Fitting a minibinder to the FMN reductase RutF

This site on FMN reductase (NADH) RutF, from Hyphomicrobiales, mixes charged side chains, greasy patches and exposed loop backbone. A binder has to cover the nonpolar parts while compensating the polar groups it takes away from water. Here a 77-residue helical minibinder is mutated trial by trial, and each variant is compared with the current lead, initially the starting design. All structures and binding effects are computed rather than measured.

Target sequence: MLKRQTIDSRDYRDAMARYAGHVQIATTAHEGVRRGVTVTAACSVSDNPGTLLVCLNHSNPHNEIFAESGVFALNSLMSGHEDLAMAFSGLEDLTVDERFARAQWDTITTGAPTLVGAAAVFDCRLIEAKIVATHTVLFGEVTGLRKGPAGPALLYLDRGYHSV

Starting binder: GLTSEEAVRVGLEGFKRRLRREAREAFGRLESDEELVEYYERFMAELDLGDPAEDHLDEFEDVYEELLEEFRARRRR

Backbone model:
Amino acid sequence: MLKRQTIDSRDYRDAMARYAGHVQIATTAHEGVRRGVTVTAACSVSDNPGTLLVCLNHSNPHNEIFAESGVFALNSLMSGHEDLAMAFSGLEDLTVDERFARAQWDTITTGAPTLVGAAAVFDCRLIEAKIVATHTVLFGEVTGLRKGPAGPALLYLDRGYHSV
Amino acid sequence: GLTSEEAVRVGLEGFKRRLRREAREAFGRLESDEELVEYYERFMAELDLGDPAEDHLDEFEDVYEELLEEFRARRRR
Repeated sequence: MLKRQTIDSRDYRDAMARYAGHVQIATTAHEGVRRGVTVTAACSVSDNPGTLLVCLNHSNPHNEIFAESGVFALNSLMSGHEDLAMAFSGLEDLTVDERFARAQWDTITTGAPTLVGAAAVFDCRLIEAKIVATHTVLFGEVTGLRKGPAGPALLYLDRGYHSV
Repeated sequence: GLTSEEAVRVGLEGFKRRLRREAREAFGRLESDEELVEYYERFMAELDLGDPAEDHLDEFEDVYEELLEEFRARRRR
């Protein structure tokens, strides 16, 4: 008998698959090295000042660059960006350069790569990084913004991509 | 080109094949079930998975269970 009962991880993941999320790519750059990772675990925290969070797997050593750089962009994806979302999801055997080559990138304020044609871009200065369980929660103050073209967003729901 | 659903499935199956291949190649170097668990944990920790891929961790855990049974069977021979 367990002294403390926790939710079974498979049950948790099954339930979370029902939780629709706008597909994002979190990006940064540090000393000439770029990094990007596809995420859905992000949300707005405040609009005064503009503040958001994103959660990254902290056991992945490649994600340490986000804290080292002190900056990141959150790039909200449009319907049609499924290939790009796949490229940054880790399931394909791609180099960093091959992943970034699937789209056009520029910069706004921080030097983090920002996606041309994203539904929205939130370019952030990191204000806090907190390790919680398996992930690091990055809190970012938004220092640059770009609103992209009109059109359907890319969502992840029931373990698949959807156009909404 | 592939639909997005097909692309996700191709990626998952490719990843599972890599996990199986590399783990099987390591079997001769592993001396216990505990070492296989540690190998699997290191394999998964070195990967660059995004959140959508993490929704599929059950499938990877199923591959681990398959490998564990295969590892045990080979050591009984």

Trial 1. How does D48T look for binding? Prediction: unremarkable, with binding about the same. In the binder's loop, D48 forms salt bridges with target R35 and R99. Threonine gives these up, instead touching target V37 and hydrogen bonding to the T38 backbone, which may compensate. The starting design stays.

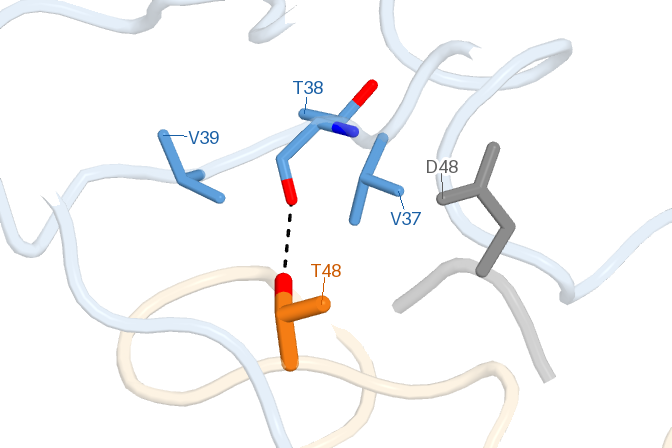
D48T near target V37, T38 and V39, with the old binder laid onto the new pose, the old side chain gray, the new one orange and target residues blue. Dashes in these pictures mark polar contacts in a single prediction; the discussion ignores those that don't recur across predictions.

Trial 2. Is binding preserved, improved or reduced following A7R? Prediction: improved. On binder helix 1, alanine only grazes target M86, whereas arginine reaches target D83 and E92 to form salt bridges. That attraction seems to outweigh the nearby positive charge of target R102. This variant becomes the current lead.

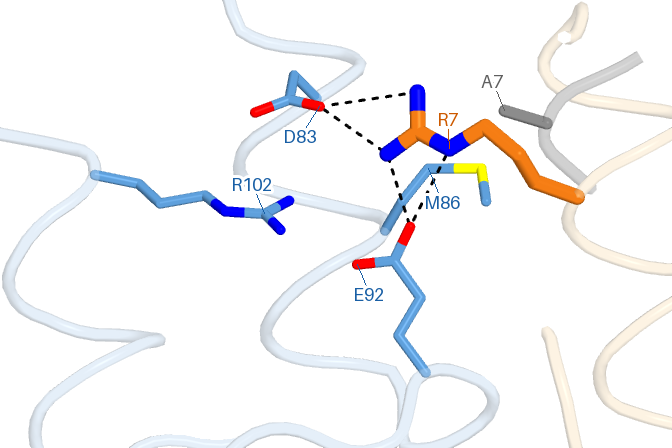
A7R with target D83, M86, E92 and R102.

Trial 3. Should we expect L12W to keep, gain or lose binding? Prediction: likely to lose it. Either helix 1 side chain rests against target L91, but with tryptophan present, binder R7 loses its salt bridge to target E92. The larger ring may disturb how the helix sits. Leucine stays.

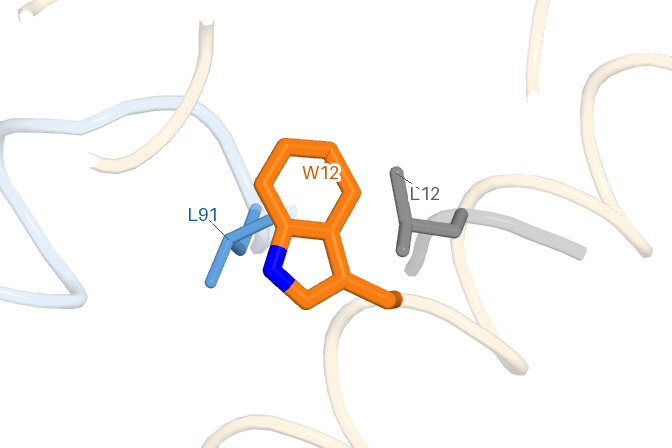
L12W beside target L91.

Trial 4. A colleague asks: how does P52I compare with the current lead? Prediction: it binds more weakly. Near the start of binder helix 3, proline lies against target T38, Y156 and Y161, and its backbone hydrogen bonds to Y156. Isoleucine still meets the tyrosines but loses T38 and the hydrogen bond, suggesting a poorer fit. Proline stays.

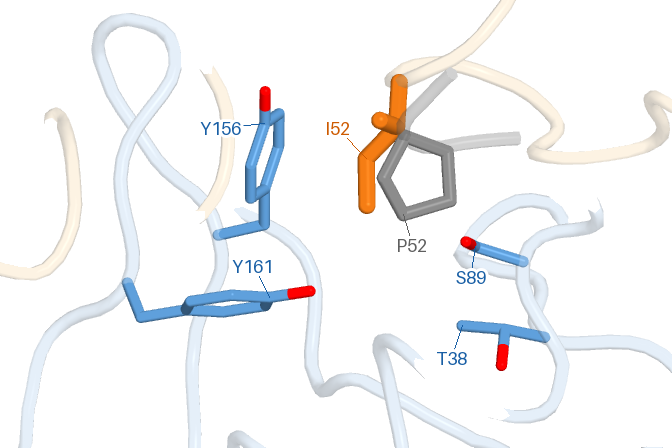
P52I among target T38, S89, Y156 and Y161.

Trial 5. How does V8I+D48A+A53V look for binding? Prediction: poor, as binding deteriorates. Binder position 8 trades target M86 and L91 for Y161, while position 53 still touches L91. Binder A48 contacts target S89 but cannot replace the salt bridges to R35 and R99. Since D48T shed those without an overall cost, they may not be the whole explanation. None of these mutations is kept.

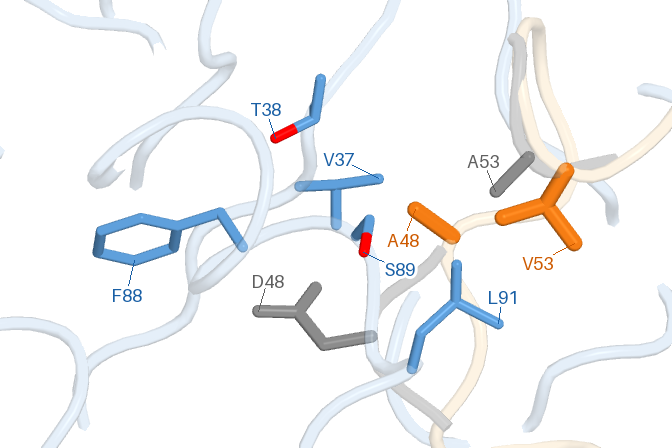
D48A and A53V near target V37, T38, F88, S89 and L91, with the old binder laid onto the new pose.

Trial 6. Is binding preserved, improved or reduced following F15Y+E46D? Prediction: preserved. On helix 1, tyrosine retains phenylalanine's contact with target L91 and adds a hydrogen bond to the G90 backbone. On helix 2, either acid only brushes target H62. The new bond may simply repay the cost of displacing water. The current lead stands.

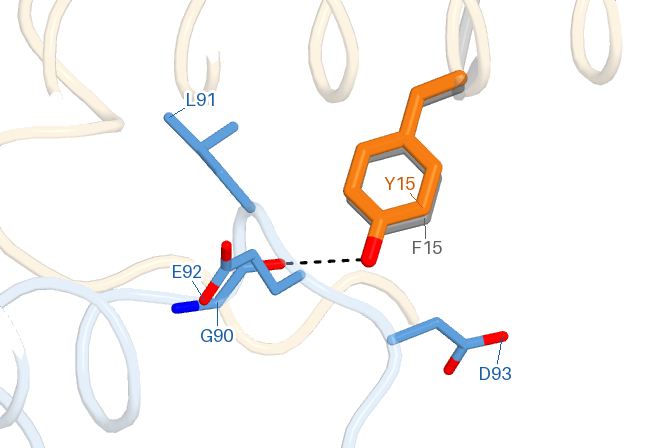
F15Y beside target G90, L91, E92 and D93.

Trial 7. Should F15V+P52I+A53M keep, gain or lose binding? Prediction: likely to keep it. Binder V15 largely withdraws from target L91, while binder M53 keeps alanine's L91 contact and also reaches target S89 and Y156. Binder I52 now retains target T38 and adds V23 and T40. P52I was unfavorable alone, so its companions apparently compensate. The current lead is unchanged.

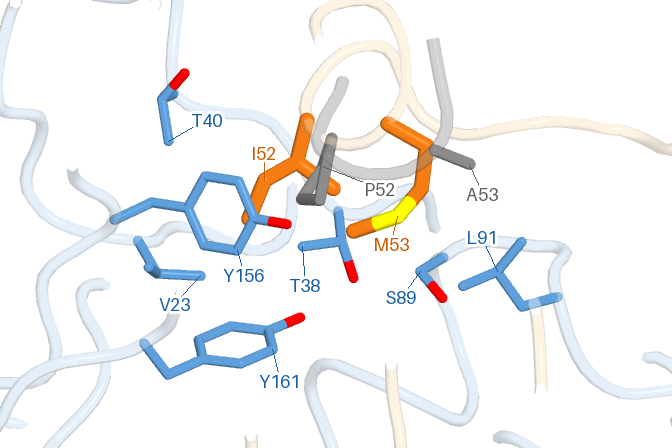
P52I and A53M among target V23, T38, T40, S89, L91, Y156 and Y161.

Trial 8. Would L49S+D51L bind any differently from the current lead? Prediction: yes, more weakly. Binder D51 accepts hydrogen bonds from the backbone of target T40 and A41, a natural job for a carboxylate. Leucine touches target T40 and Y156, but its side chain cannot make those bonds. In the binder's loop, S49 replaces glancing contacts with one to target N57. Losing the carboxylate is a plausible cause, though it is not tested alone. Neither mutation is kept.

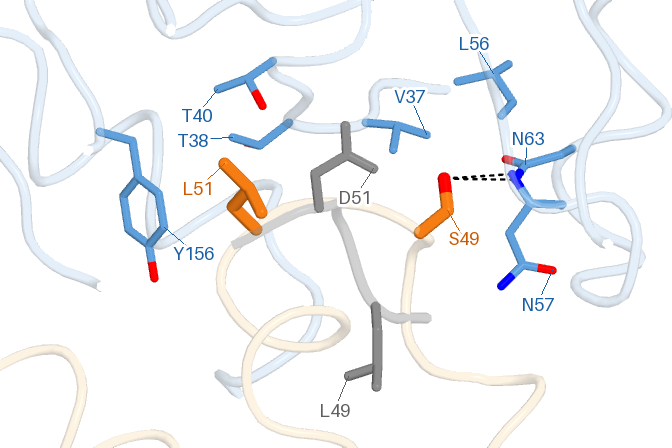
D51L and L49S with target V37, T38, T40, N57 and Y156.

Trial 9. How does R7F+V8M+G11W look for binding? Prediction: very poor, with a large loss. Binder F7 rests on target M86 but forfeits the salt bridges to D83 and E92. Binder M8 trades target L91 for Y156 and Y161, and binder W11 covers target M86, L91 and E92 where glycine made little contact. Extra bulk on helix 1 apparently fails to replace charge pairing and may cause crowding. The set is dropped.

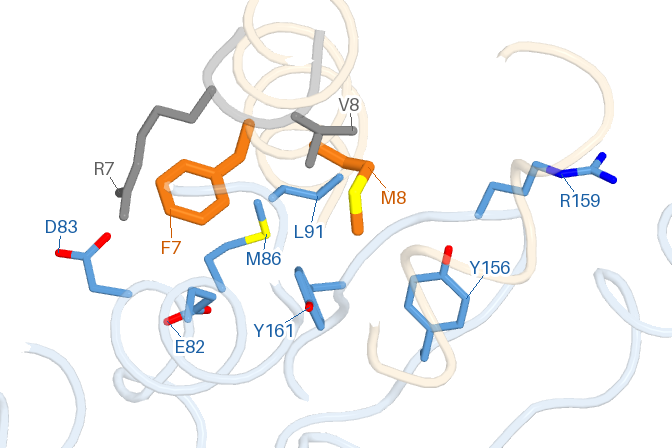
V8M and R7F near target D83, M86, L91, Y156 and Y161.

Trial 10. Is binding preserved, improved or reduced following L12I+E46I+H56I? Prediction: reduced. Binder position 12 loosens its contact with target L91, and position 46 remains peripheral. Binder I56 meets L91, whereas histidine skimmed target Y156 and R159. The whole pose shifts and binder R7 loses target E92, so no single mutation can be blamed. The current lead stands.

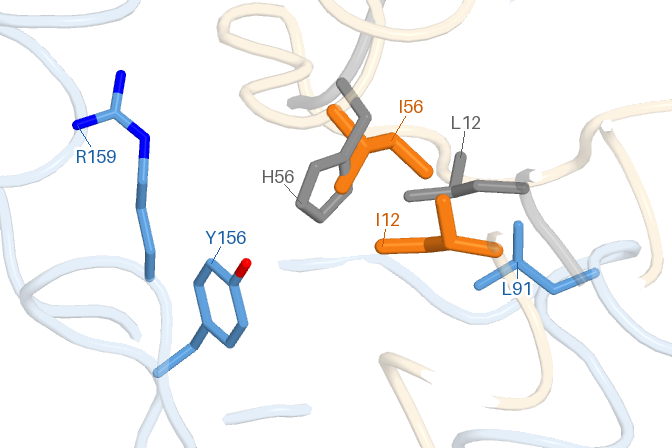
H56I and L12I with target L91, Y156 and R159.

Trial 11. Is V8M+L49I expected to keep, gain or lose binding? Prediction: likely to lose it. Binder M8 touches target M86 and L91 just as valine did, and binder I49 settles against target G90, which leucine only grazed. Binder P52 loses target Y161, but these small changes do not clearly explain the result. Neither mutation carries forward.

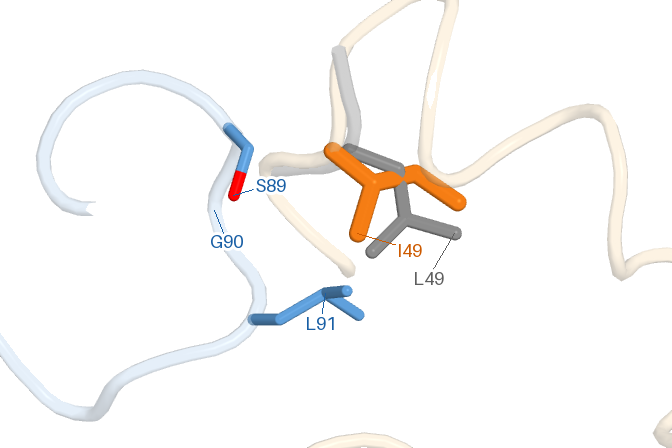
L49I beside target S89, G90 and L91.

Trial 12. Where does A45L+D58M+E61Y stand against the current lead? Prediction: it binds more weakly. Binder L45 makes firmer contact with target P61, and position 58 still touches target R10. On helix 3, however, Y61 finds no steady partner, where glutamate formed salt bridges with target R10 and R13. Removing acids beside these arginines is the likeliest cost. All three mutations are dropped.

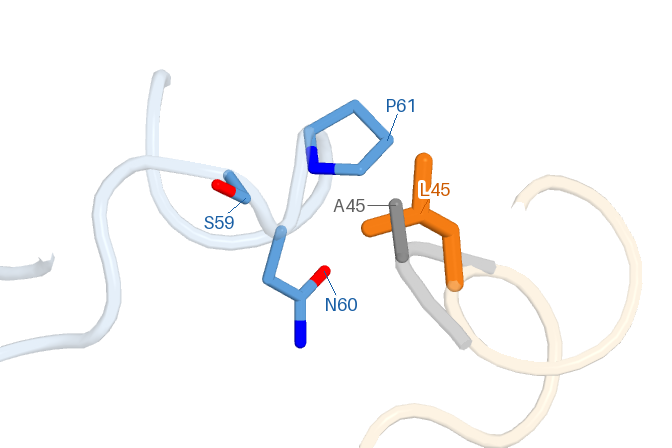
A45L near target S59, N60 and P61.

Trial 13. How does E54D look for binding? Prediction: poor, as binding weakens. Glutamate on binder helix 3 hydrogen bonds to target N57. Aspartate, one methylene shorter, loses that bond and only brushes target R13. The charge is identical, so reach appears to matter. Glutamate stays.

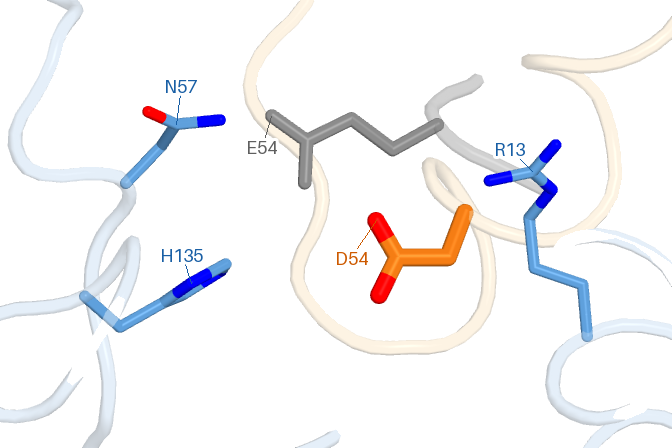
E54D with target R13, N57 and H135.

Trial 14. Is binding preserved, improved or reduced following F15V+D55Q? Prediction: improved. On helix 3, Q55 keeps aspartate's backbone hydrogen bond to target R159 and now lies against A17 and Y156. Binder V15 still contacts target L91, and binder R18 gains a salt bridge to target D93. A longer, neutral residue at 55 may suit its uncharged neighbors, although the credit belongs to the pair. Both mutations enter the current lead.

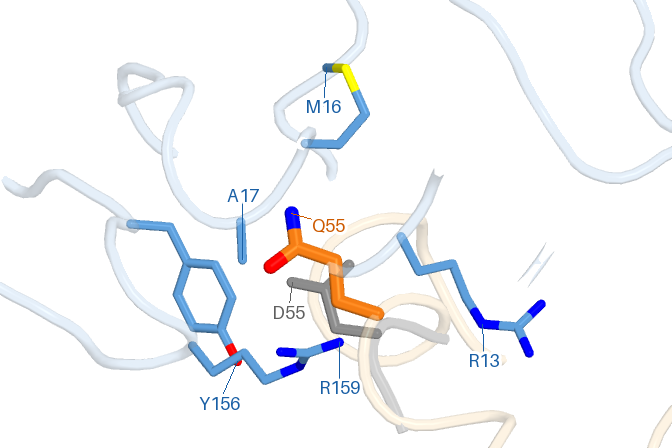
D55Q among target R13, M16, A17, Y156 and R159.

Trial 15. Should S4A+E5N+V8Q keep, gain or lose binding? Prediction: likely to gain it. On helix 1, A4 gives up serine's hydrogen bond to target E82 but touches E82 and Y161. Binder N5 meets target G160 and hydrogen bonds to the Y161 backbone, where glutamate had no steady contact. Binder Q8 exchanges valine's Y161 contact for target M86 and Y156, hydrogen bonding to Y156 and the R159 backbone. Amides seem well matched to these polar groups, though their separate contributions are unknown. All three join the current lead.

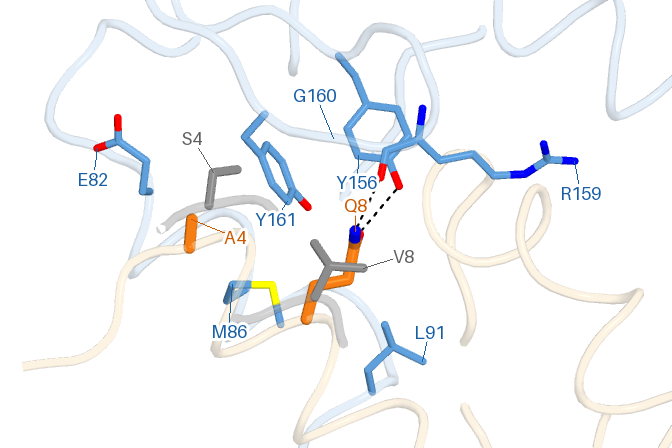
V8Q and S4A with target E82, M86, Y156, R159, G160 and Y161.

Trial 16. What should we tell a colleague comparing Q55V with the current lead? Prediction: it binds more weakly. Valine touches target R159 and retains the backbone hydrogen bond to it, but loses glutamine's contacts with target A17 and Y156. This supports the idea that reach matters at binder position 55. Glutamine stays.

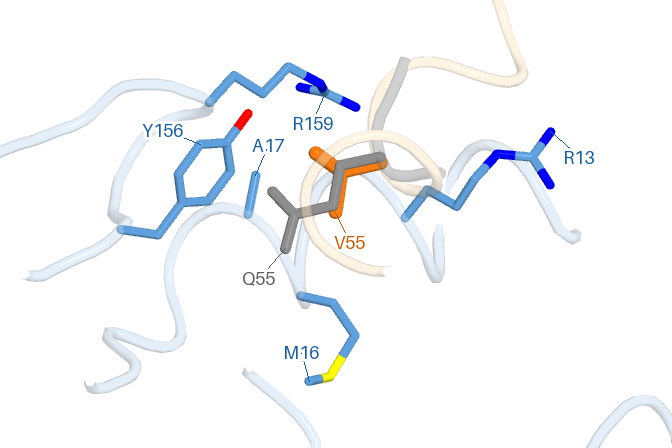
Q55V among target R13, M16, A17, Y156 and R159.

Trial 17. How does A45L+F60R look for binding? Prediction: very poor, as binding falls sharply. On helix 2, A45 now nestles against target S59, with a backbone hydrogen bond to N60, and leucine reduces this to glancing contact. On helix 3, R60 finds no steady partner where phenylalanine grazed target L91. Binder R7 also loses its bridge to target E92, suggesting a wider disturbance that either mutation could cause. Neither is kept.

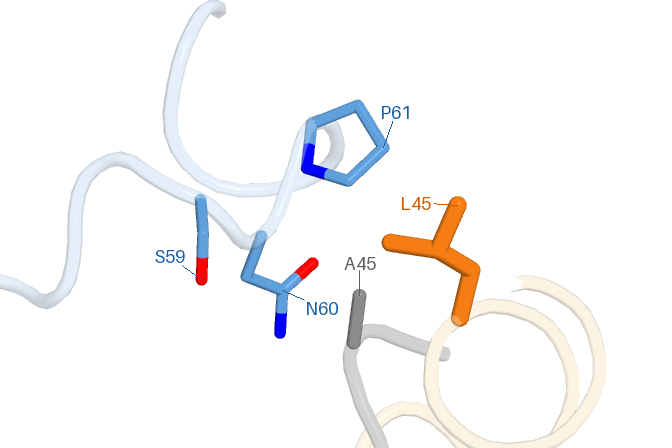
A45L beside target S59, N60 and P61.

Trial 18. Is binding preserved, improved or reduced following L49H+E61Y? Prediction: reduced. Histidine loosens the binder loop's contact with target G90, and tyrosine again removes the salt bridges to target R10 and R13. The echo of trial 12 points toward an acid at binder position 61, though E61Y is never tested alone. The current lead stands.

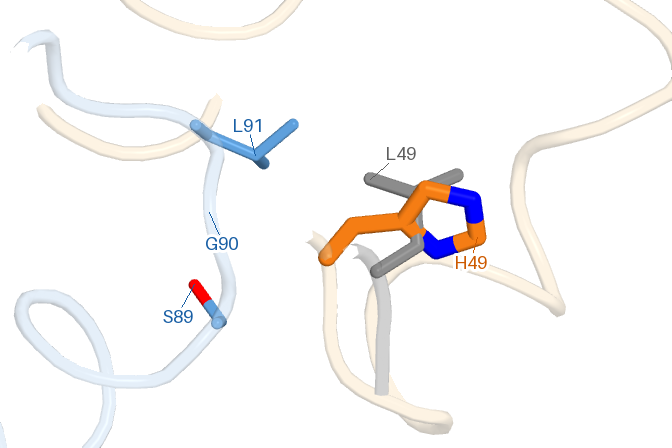
L49H near target S89, G90 and L91.

The best design overall comes from trial 15 and carries S4A+E5N+A7R+V8Q+F15V+D55Q. It is predicted to bind far better than the start, with a confidently modelled interface.

Final binder: GLTANERQRVGLEGVKRRLRREAREAFGRLESDEELVEYYERFMAELDLGDPAEQHLDEFEDVYEELLEEFRARRRR

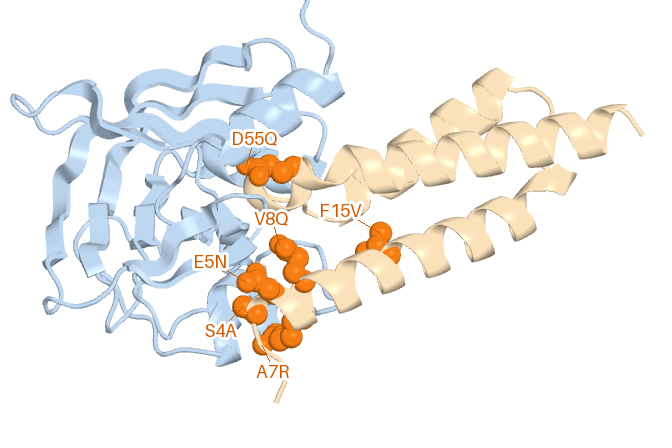
The final complex, with the target pale blue, the binder pale orange and side chains that differ from the start as orange spheres.

What does RutF want from a binder? On helix 1, the predictions favor arginine at position 7 to pair with target D83 and E92. As a group, they also favor alanine at 4 and amides at 5 and 8, facing the target stretch from Y156 to Y161. Modest nonpolar side chains at binder positions 12, 15 and 53 suffice around target L91.

On helix 3, the favored design has aspartate at 51 for the backbone of target T40 and A41, proline at 52 against target T38 and Y156, glutamate at 54 to reach target N57, and glutamine at 55 for target A17 and Y156. Binder acids at 58, 61 and 62 face target R10 and R13. Binder D48 pairs with arginines too, although threonine is tolerated there in the starting design.

The predictions argue against tryptophan at binder position 12, isoleucine alone at 52, and shorter side chains at 54 or 55. With less certainty, because the mutations come in groups, they also discourage loading helix 1 with bulky nonpolar residues, enlarging A45, replacing L49 or F60, and removing the acids at 51 and 61.